Designing a minibinder against a Kiloniella PAS domain-containing protein

The surface covered by this binder, on a PAS domain-containing protein from Kiloniella, spanned helices, strands and loops. It offered a phenylalanine and leucines for nonpolar packing, with arginines close by.

The target sequence: MFDHWLSLPREGVLPLRSAFFPEKVPQILPSLIIYEMVAKDFIRFRLAGTAVRERMGFDPTGENYLNYVADERKEKASQSFFSVVQQPCGMRVVSNHGMSTGRKMFLEVFMLPLENDMSPNPIVLCQSNEIKPLGEEHFPDNARLENITIVRRDFIDIGAGVSDFKD

The starting minibinder, 64 residues long: SEEYNKKVIAFVERYAASVREKKKENGESTDFSDEDISMLRSLFNAYEIFSDEEIDELVEKLEQ

A model of the two together, with the target as the first chain:
């Protein structure tokens, strides 16, 4: 994802949303998420790739990411997303997805901002992959995502420094 | 603009072609599943330039 993001047309530090057409769609799109920053309390799933939908157990498009975050952590989660678009900077997140069956999954998510030249709301482009411990197997179990817990955040300097955000 | 709309359509056509190619490689029917259709609709909708009616027409065309 990062190499593709680097290759995109831009007028400043950030690539343009309108120019986002992955050259190798089958390789990128399954793990892709696009977030729309609608408001401090509403981070909309704009697009979710097929692997993302399978892991979640549903298509999250249109839903608010913060609905899956514990109430006491929603403000920090929102602040971290807004740091990506406001600094601007990248962010690497390790998270734990709690499933309806009690199963837990660890995710590694890379977040990069786009300049939204198409509408007012900022856009975050994400690649999200499951981290599987050695020897662990996963079988389809019809589980649905119930909660997201953040394990670690790391900010990535993309040319404008990094946020001093404290978790 | 119509030129931008054509770019988005071409992109979703490339995705649709890749889906059919993978099905063919696996010895499967190249018909789109409900999950495939949902993804195609999501891709057209992601660019915020097509109405639901326009997306219906575009997806129907791809299913041919």
């Amino acid at each position: 994802m990062f190499d593709h993001w680097l290759s995109l047309p831009r007028e400043g530090v950030l690539p343009l949303r309108s120019a986002f057409f992955p050259e190798k769609v089958p390789q990128i799109l399954p793990s892709l998420i696009i977030y729309e920053m609608v408001a401090k309390d509403f981070i909309r799933f704009r697009l979710a790739g097929t692997a993302v939908r399978e892991r979640m157990g549903f298509d999250p498009t249109g839903e608010n990411y913060l609905n899956y975050v514990a109430d006491e952590r929603k403000e920090k989660a929102s602040q971290s997303f807004f740091s990506v678009v406001q600094q601007p900077c990248g962010m690497r997140v390790v998270s734990n997805h709690g499933m309806s069956t009690g199963r837990k999954m660890f995710l590694e998510v890379f977040m990069l901002p786009l300049e939204n030249d198409m509408s007012p709301n900022p856009i975050v482009l994400c690649q999200s992959n499951e981290i599987k411990p050695l020897g662990e197997e996963h079988f389809p179990d019809n589980a649905r995502l119930e909660n997201i817990t953040i394990v670690r955040r790391d900010f990535i300097d993309i040319g404008a420094g990094v946020s001093d955000f404290k978790d | 603009s119509e030129e931008y709309n054509k770019k988005v359509i071409a992109f979703v056509e490339r995705y649709a072609a890749s889906v059919r190619e993978k099905k063919k490689e696996n010895g499967e029917s190249t018909d789109f599943s409900d999950e495939d259709i949902s993804m195609l609709r999501s891709l057209f909708n992601a660019y915020e330039i097509f109405s639901d009616e326009e997306i219906d027409e575009l997806v129907e065309k791809l299913e041919q």

Every structure and every verdict on binding here came from computation, not experiment.

At the start, the binder's first helix lay against target Phe21 and its neighbours, while the second reached target Leu29, Leu47, Arg17, Arg46 and Arg53. In each round, a script made substitutions in the incumbent, the best design so far, and only a variant that ranked higher replaced it.

1. Y15R + S38W brought a large predicted loss. Binder Tyr15, in the first helix, had rested against target Val25 and Leu29, and binder Ser38, in the second, had hydrogen-bonded to target Arg53. The variant could not be placed reliably on the target. A charge on a nonpolar patch or a bulky ring at a small polar site might have been responsible.

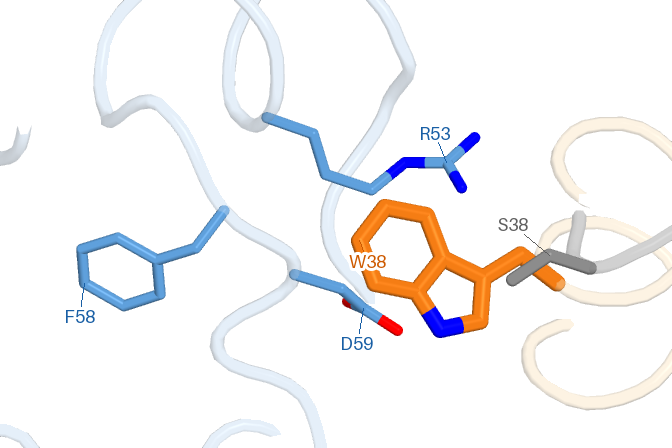
S38W near target Arg53, Phe58 and Asp59, with the old side chain gray, the new one orange and target residues blue. The close-ups each come from a single predicted structure, whose polar contacts are dashed; a bond that most other predictions lack is treated as absent in the text.

2. Y4L left predicted binding about the same, and the starting design stayed. In the first helix, binder Tyr4 had touched target Ser18, Phe21 and Met118 and hydrogen-bonded to the Ser18 backbone. Leucine kept only the Phe21 and Met118 contacts, which suggested that the hydrogen bond was dispensable.

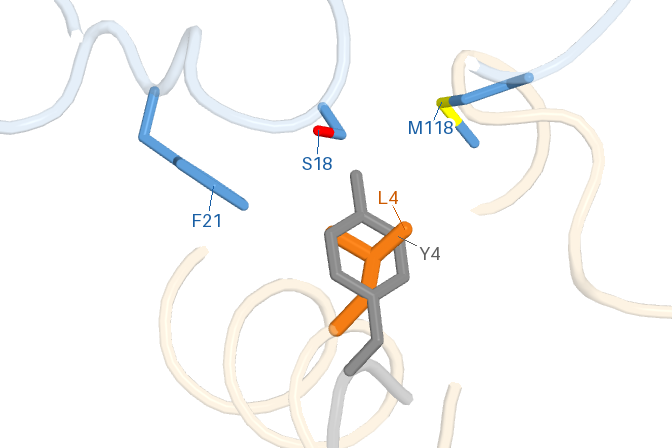
Y4L beside target Ser18, Phe21 and Met118.

3. K7I + V8K ranked far lower. Binder Lys7 and Val8 had both leaned on target Phe21 from the first helix, and no trustworthy complex emerged without them. Putting a charge in place of valine beside that ring may have been costly, although the substitutions were not tested separately.

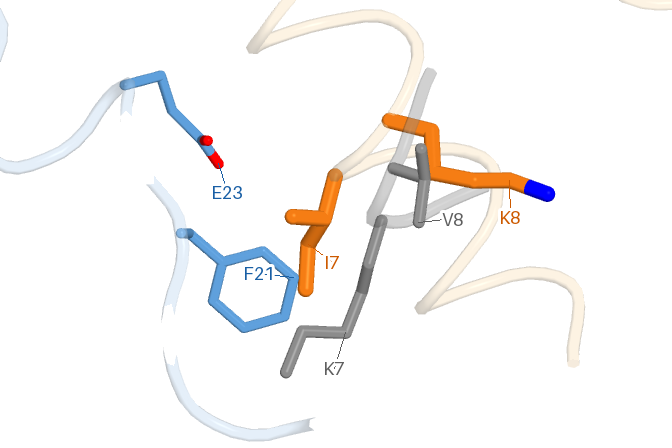
K7I + V8K near target Phe21 and Glu23.

4. N45W + E48I gave a predicted gain and became the incumbent. In the binder's second helix, Trp45 kept asparagine's backbone hydrogen bond to target Arg46 and added packing against target Arg44, Arg46, Thr61 and Gly62. In the following binder loop, Ile48 still touched target Arg46 but gave up glutamate's salt bridges to it and Arg17, along with an unfavorable approach to target Glu36. The broad indole surface, relief of charge repulsion, or both could have outweighed the lost bridges.

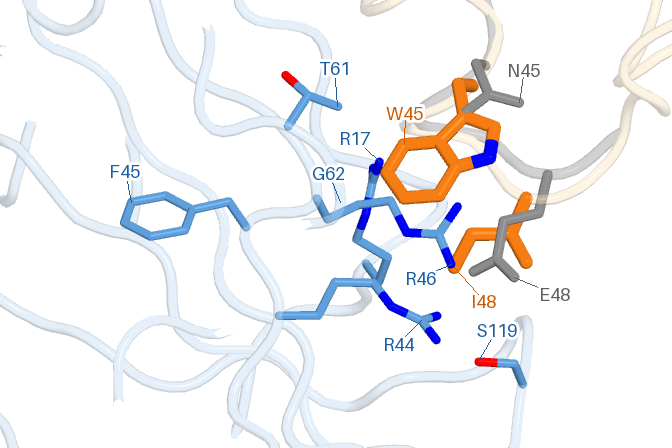
N45W + E48I among target Arg17, Arg44, Arg46, Thr61 and Gly62.

5. S38Y + M39I was predicted to bind far more weakly. In the incumbent's second helix, Ser38 had hydrogen-bonded to target Arg53 and Asp59, while binder Met39 lay against target Thr50 and Arg53. The variant had no dependable placement. As in the first round, a large ring at position 38 may have crowded a polar site, but again a second substitution clouded the reading.

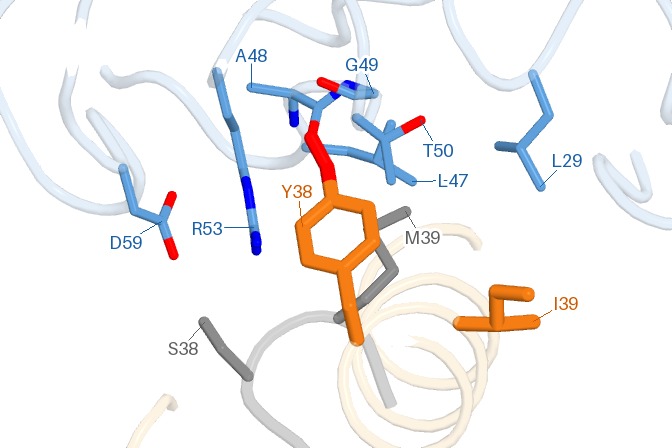
S38Y + M39I near target Leu29, Thr50, Arg53 and Asp59.

6. Y4L, tried on the newer incumbent, ranked higher and was carried forward. Binder Leu4 touched target Ser18 and Met118, giving up tyrosine's hydrogen bond and its contact with target Phe21. Those changes did not explain the gain, but the contrast with round 2 suggested that a substitution's value depended on the rest of the binder.

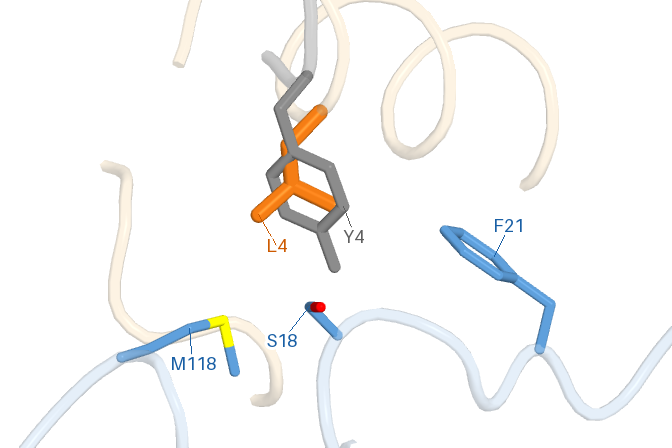
Y4L with target Ser18, Phe21 and Met118.

7. With K7M + M39N, predicted binding was much weaker. Binder Lys7 had contacted target Phe21, and binder Met39 target Thr50; the variant's position was too uncertain to assign new contacts. Short, polar asparagine may have been a poor substitute for methionine's nonpolar reach, though losing the lysine could also have mattered.

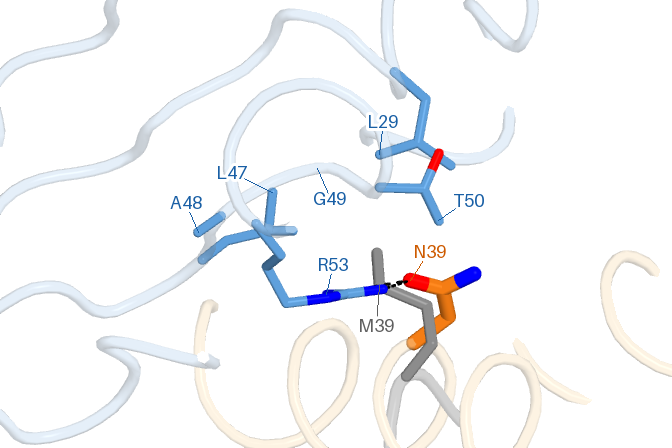
M39N near target Leu29, Gly49, Thr50 and Arg53.

8. E63L produced a large predicted loss. Neither glutamate nor leucine at this position in the binder's third helix made lasting contact with the target, and binder Met39 even gained a contact with target Leu29. The interface contacts offered no explanation; an effect on the binder's own fold was one possibility.

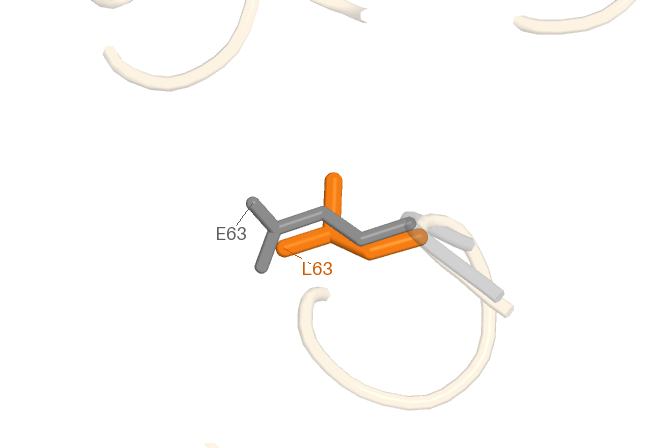
E63L, with no target residue close enough to be drawn.

9. L43A + A46M ranked far below the incumbent. In the second helix, binder Leu43 and Ala46 had both sat against target Leu47, with Ala46 also making a backbone hydrogen bond to target Arg17. No convincing complex was predicted. Trimming leucine may have left a hollow, or methionine may have been too large for alanine's place.

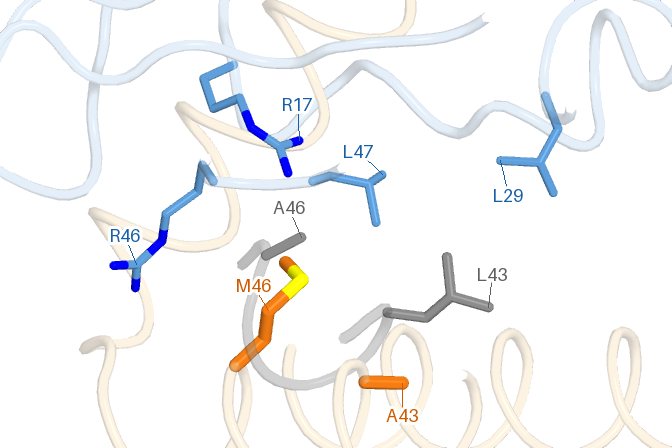
L43A + A46M laid onto the earlier design's pose, near target Arg17, Leu29, Arg46 and Leu47.

10. R14A + A46S was predicted to bind more tightly and took over as the incumbent. Binder Ala14, in the first helix, gave up arginine's salt bridge to target Glu23. Binder Ser46 preserved alanine's contacts and added a hydrogen bond to target Arg17. The first helix's packing also changed: Leu4 regained target Phe21, Val12 met target Glu23, and Phe11 traded target Pro22 for Lys24. Binder Tyr47 lost its hydrogen bond to the target Phe20 backbone. The small hydroxyl plausibly suited Arg17, but neither substitution could take sole credit.

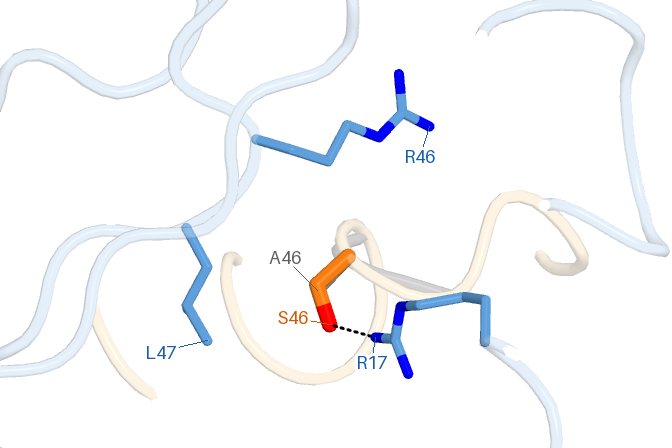
A46S beside target Arg17, Arg46 and Leu47.

11. E35L + Y47F weakened predicted binding. Both sat in the binder's second helix, where Glu35 had only grazed target Arg53 and Leu35 made no lasting contact. Binder Phe47 stayed against target Arg17 and Phe21 and reached Pro22, but lost tyrosine's packing and hydrogen bond with target Glu23. The missing hydroxyl seemed the likelier cause, though it was not isolated.

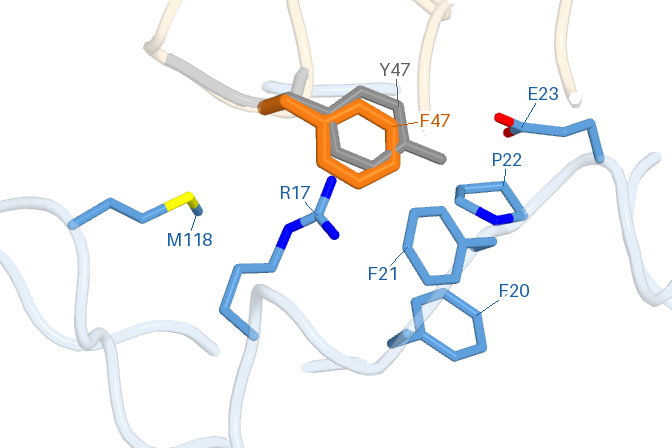
Y47F among target Arg17, Phe21, Pro22 and Glu23.

12. E35V + M39L ranked about level with the incumbent and was not kept. Binder Val35 merely brushed target Thr50 and Arg53. Binder Leu39 met target Arg53, whereas methionine had covered Leu29, Gly49 and Thr50, and binder Ser46 lost its contact with target Leu47. Position 39 apparently tolerated some nonpolar repacking.

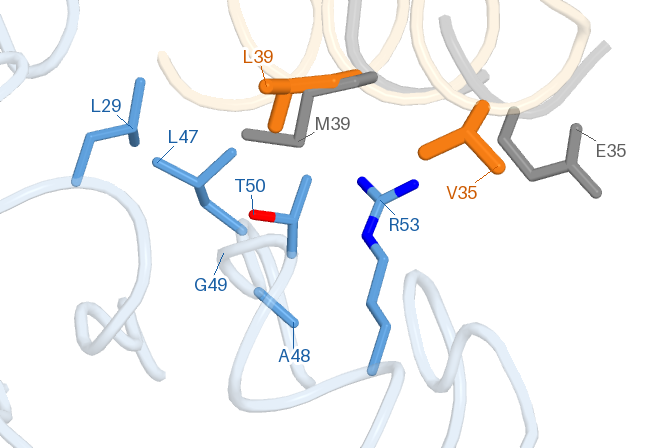
E35V + M39L near target Leu29, Gly49, Thr50 and Arg53.

13. S46D caused a large predicted loss. Binder Asp46 formed salt bridges with target Arg17 and Arg46 and still touched Leu47, but serine's hydrogen bonds to Arg17 disappeared. Binder Leu43 also lost target Leu29, and binder Trp45 lost target Arg44 and Gly62. Accommodating the carboxylate seemingly cost more in neighbouring contacts than the charge pairing returned.

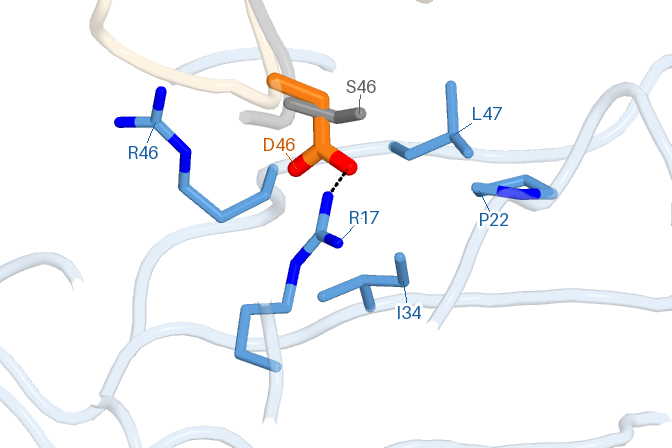
S46D beside target Arg17, Arg46 and Leu47.

14. E35D + I49A made little difference to predicted binding, so the incumbent remained. Binder Asp35 lost the faint contact with target Arg53, and Ala49, in the binder's loop, scarcely reached target Met118, where isoleucine had rested. Binder Leu4 picked up Met118, perhaps compensating, while binder Lys7 left target Phe21.

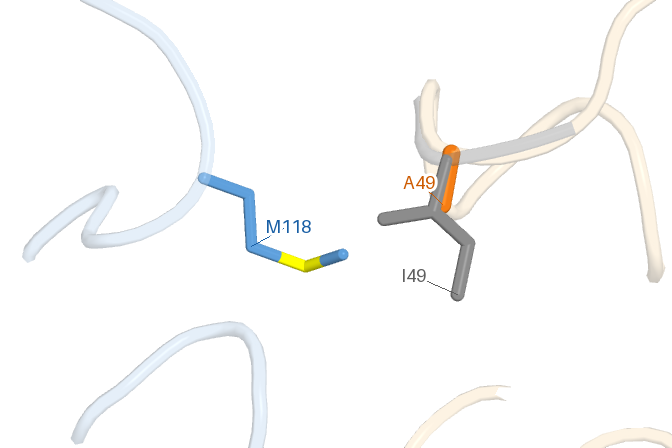
I49A beside target Met118.

15. F11L left the ranking essentially unchanged and was not adopted. Like phenylalanine, binder Leu11 reached from the first helix to target Phe21, Glu23 and Lys24, so an aromatic ring appeared unnecessary. Nearby, binder Tyr47 gained target Pro22, binder Tyr15 lost target Glu23, and binder Lys7 approached the similarly charged target Lys24.

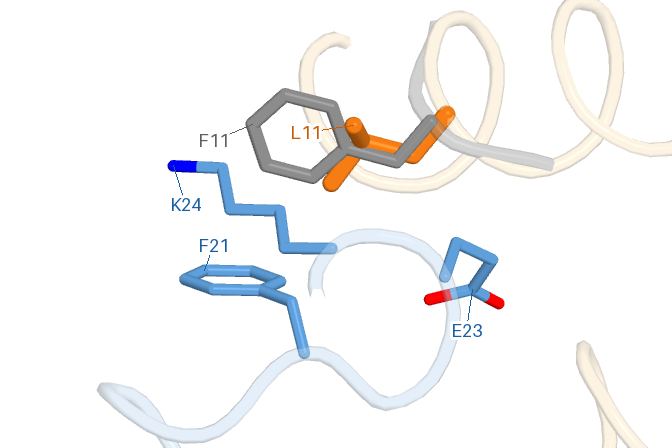
F11L near target Phe21, Glu23 and Lys24.

16. F11L + W45E was predicted to bind much more weakly. Binder Leu11 behaved as before. Binder Glu45 retained the backbone hydrogen bond to target Arg46 but none of tryptophan's packing against target Arg44, Arg46, Thr61 and Gly62. Because F11L alone had been neutral, the loss pointed to W45E: these arginines seemingly served better as a surface for a ring than as partners for an acid.

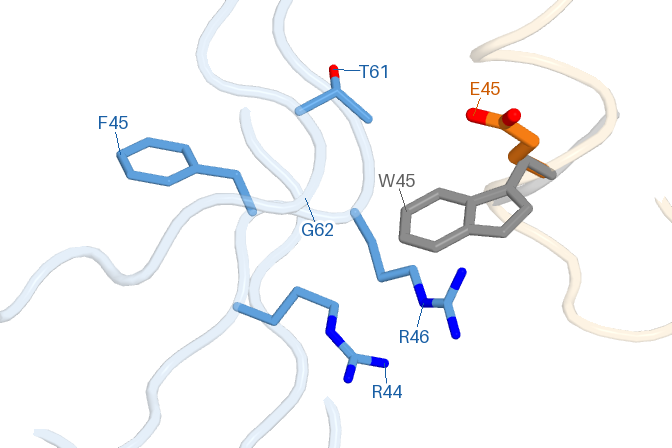
W45E near target Arg44, Arg46, Thr61 and Gly62.

The best design came from round 10, carried Y4L + R14A + N45W + A46S + E48I, and ranked far higher than the start, with a confidently predicted interface.

Its sequence: SEELNKKVIAFVEAYAASVREKKKENGESTDFSDEDISMLRSLFWSYIIFSDEEIDELVEKLEQ

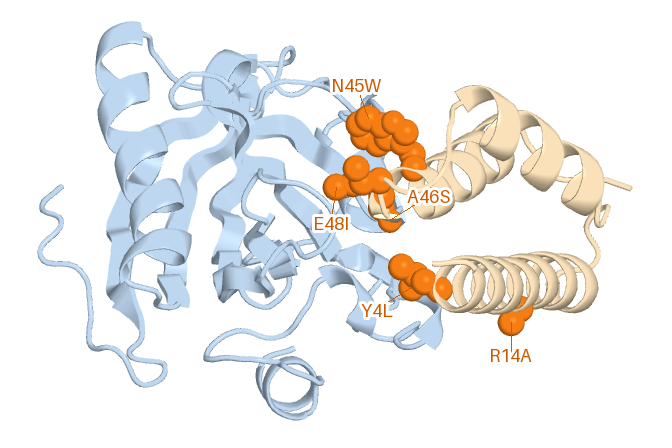
The final complex, with the target pale blue, the binder pale orange and side chains that differ from the start as orange spheres.

What did this target want? The predictions favored a second helix ending in a broad aromatic side chain at binder position 45, over target Arg44 and Arg46; a small, neutral hydrogen-bonding residue at 46, beside target Arg17; and probably tyrosine at 47, reaching target Glu23. Earlier in that helix, the best design kept serines at 38 and 42 for target Arg53, and sizeable nonpolar residues at 39 and 43 for the patch around target Leu29, although none of these was tested alone. On the first helix, nonpolar packing around target Phe21 was favored, with leucine at binder position 4 and either phenylalanine or leucine at 11. Binder positions 35 and 49 appeared more forgiving.

The predictions disfavored leucine at binder position 63 and, on the weaker evidence of paired substitutions, large rings at 38 and positive charges at 8 or 15. At the interface they most clearly disfavored acids at binder positions 45 and 46, where close packing and hydrogen bonds appeared to matter more than matching the target's positive charge.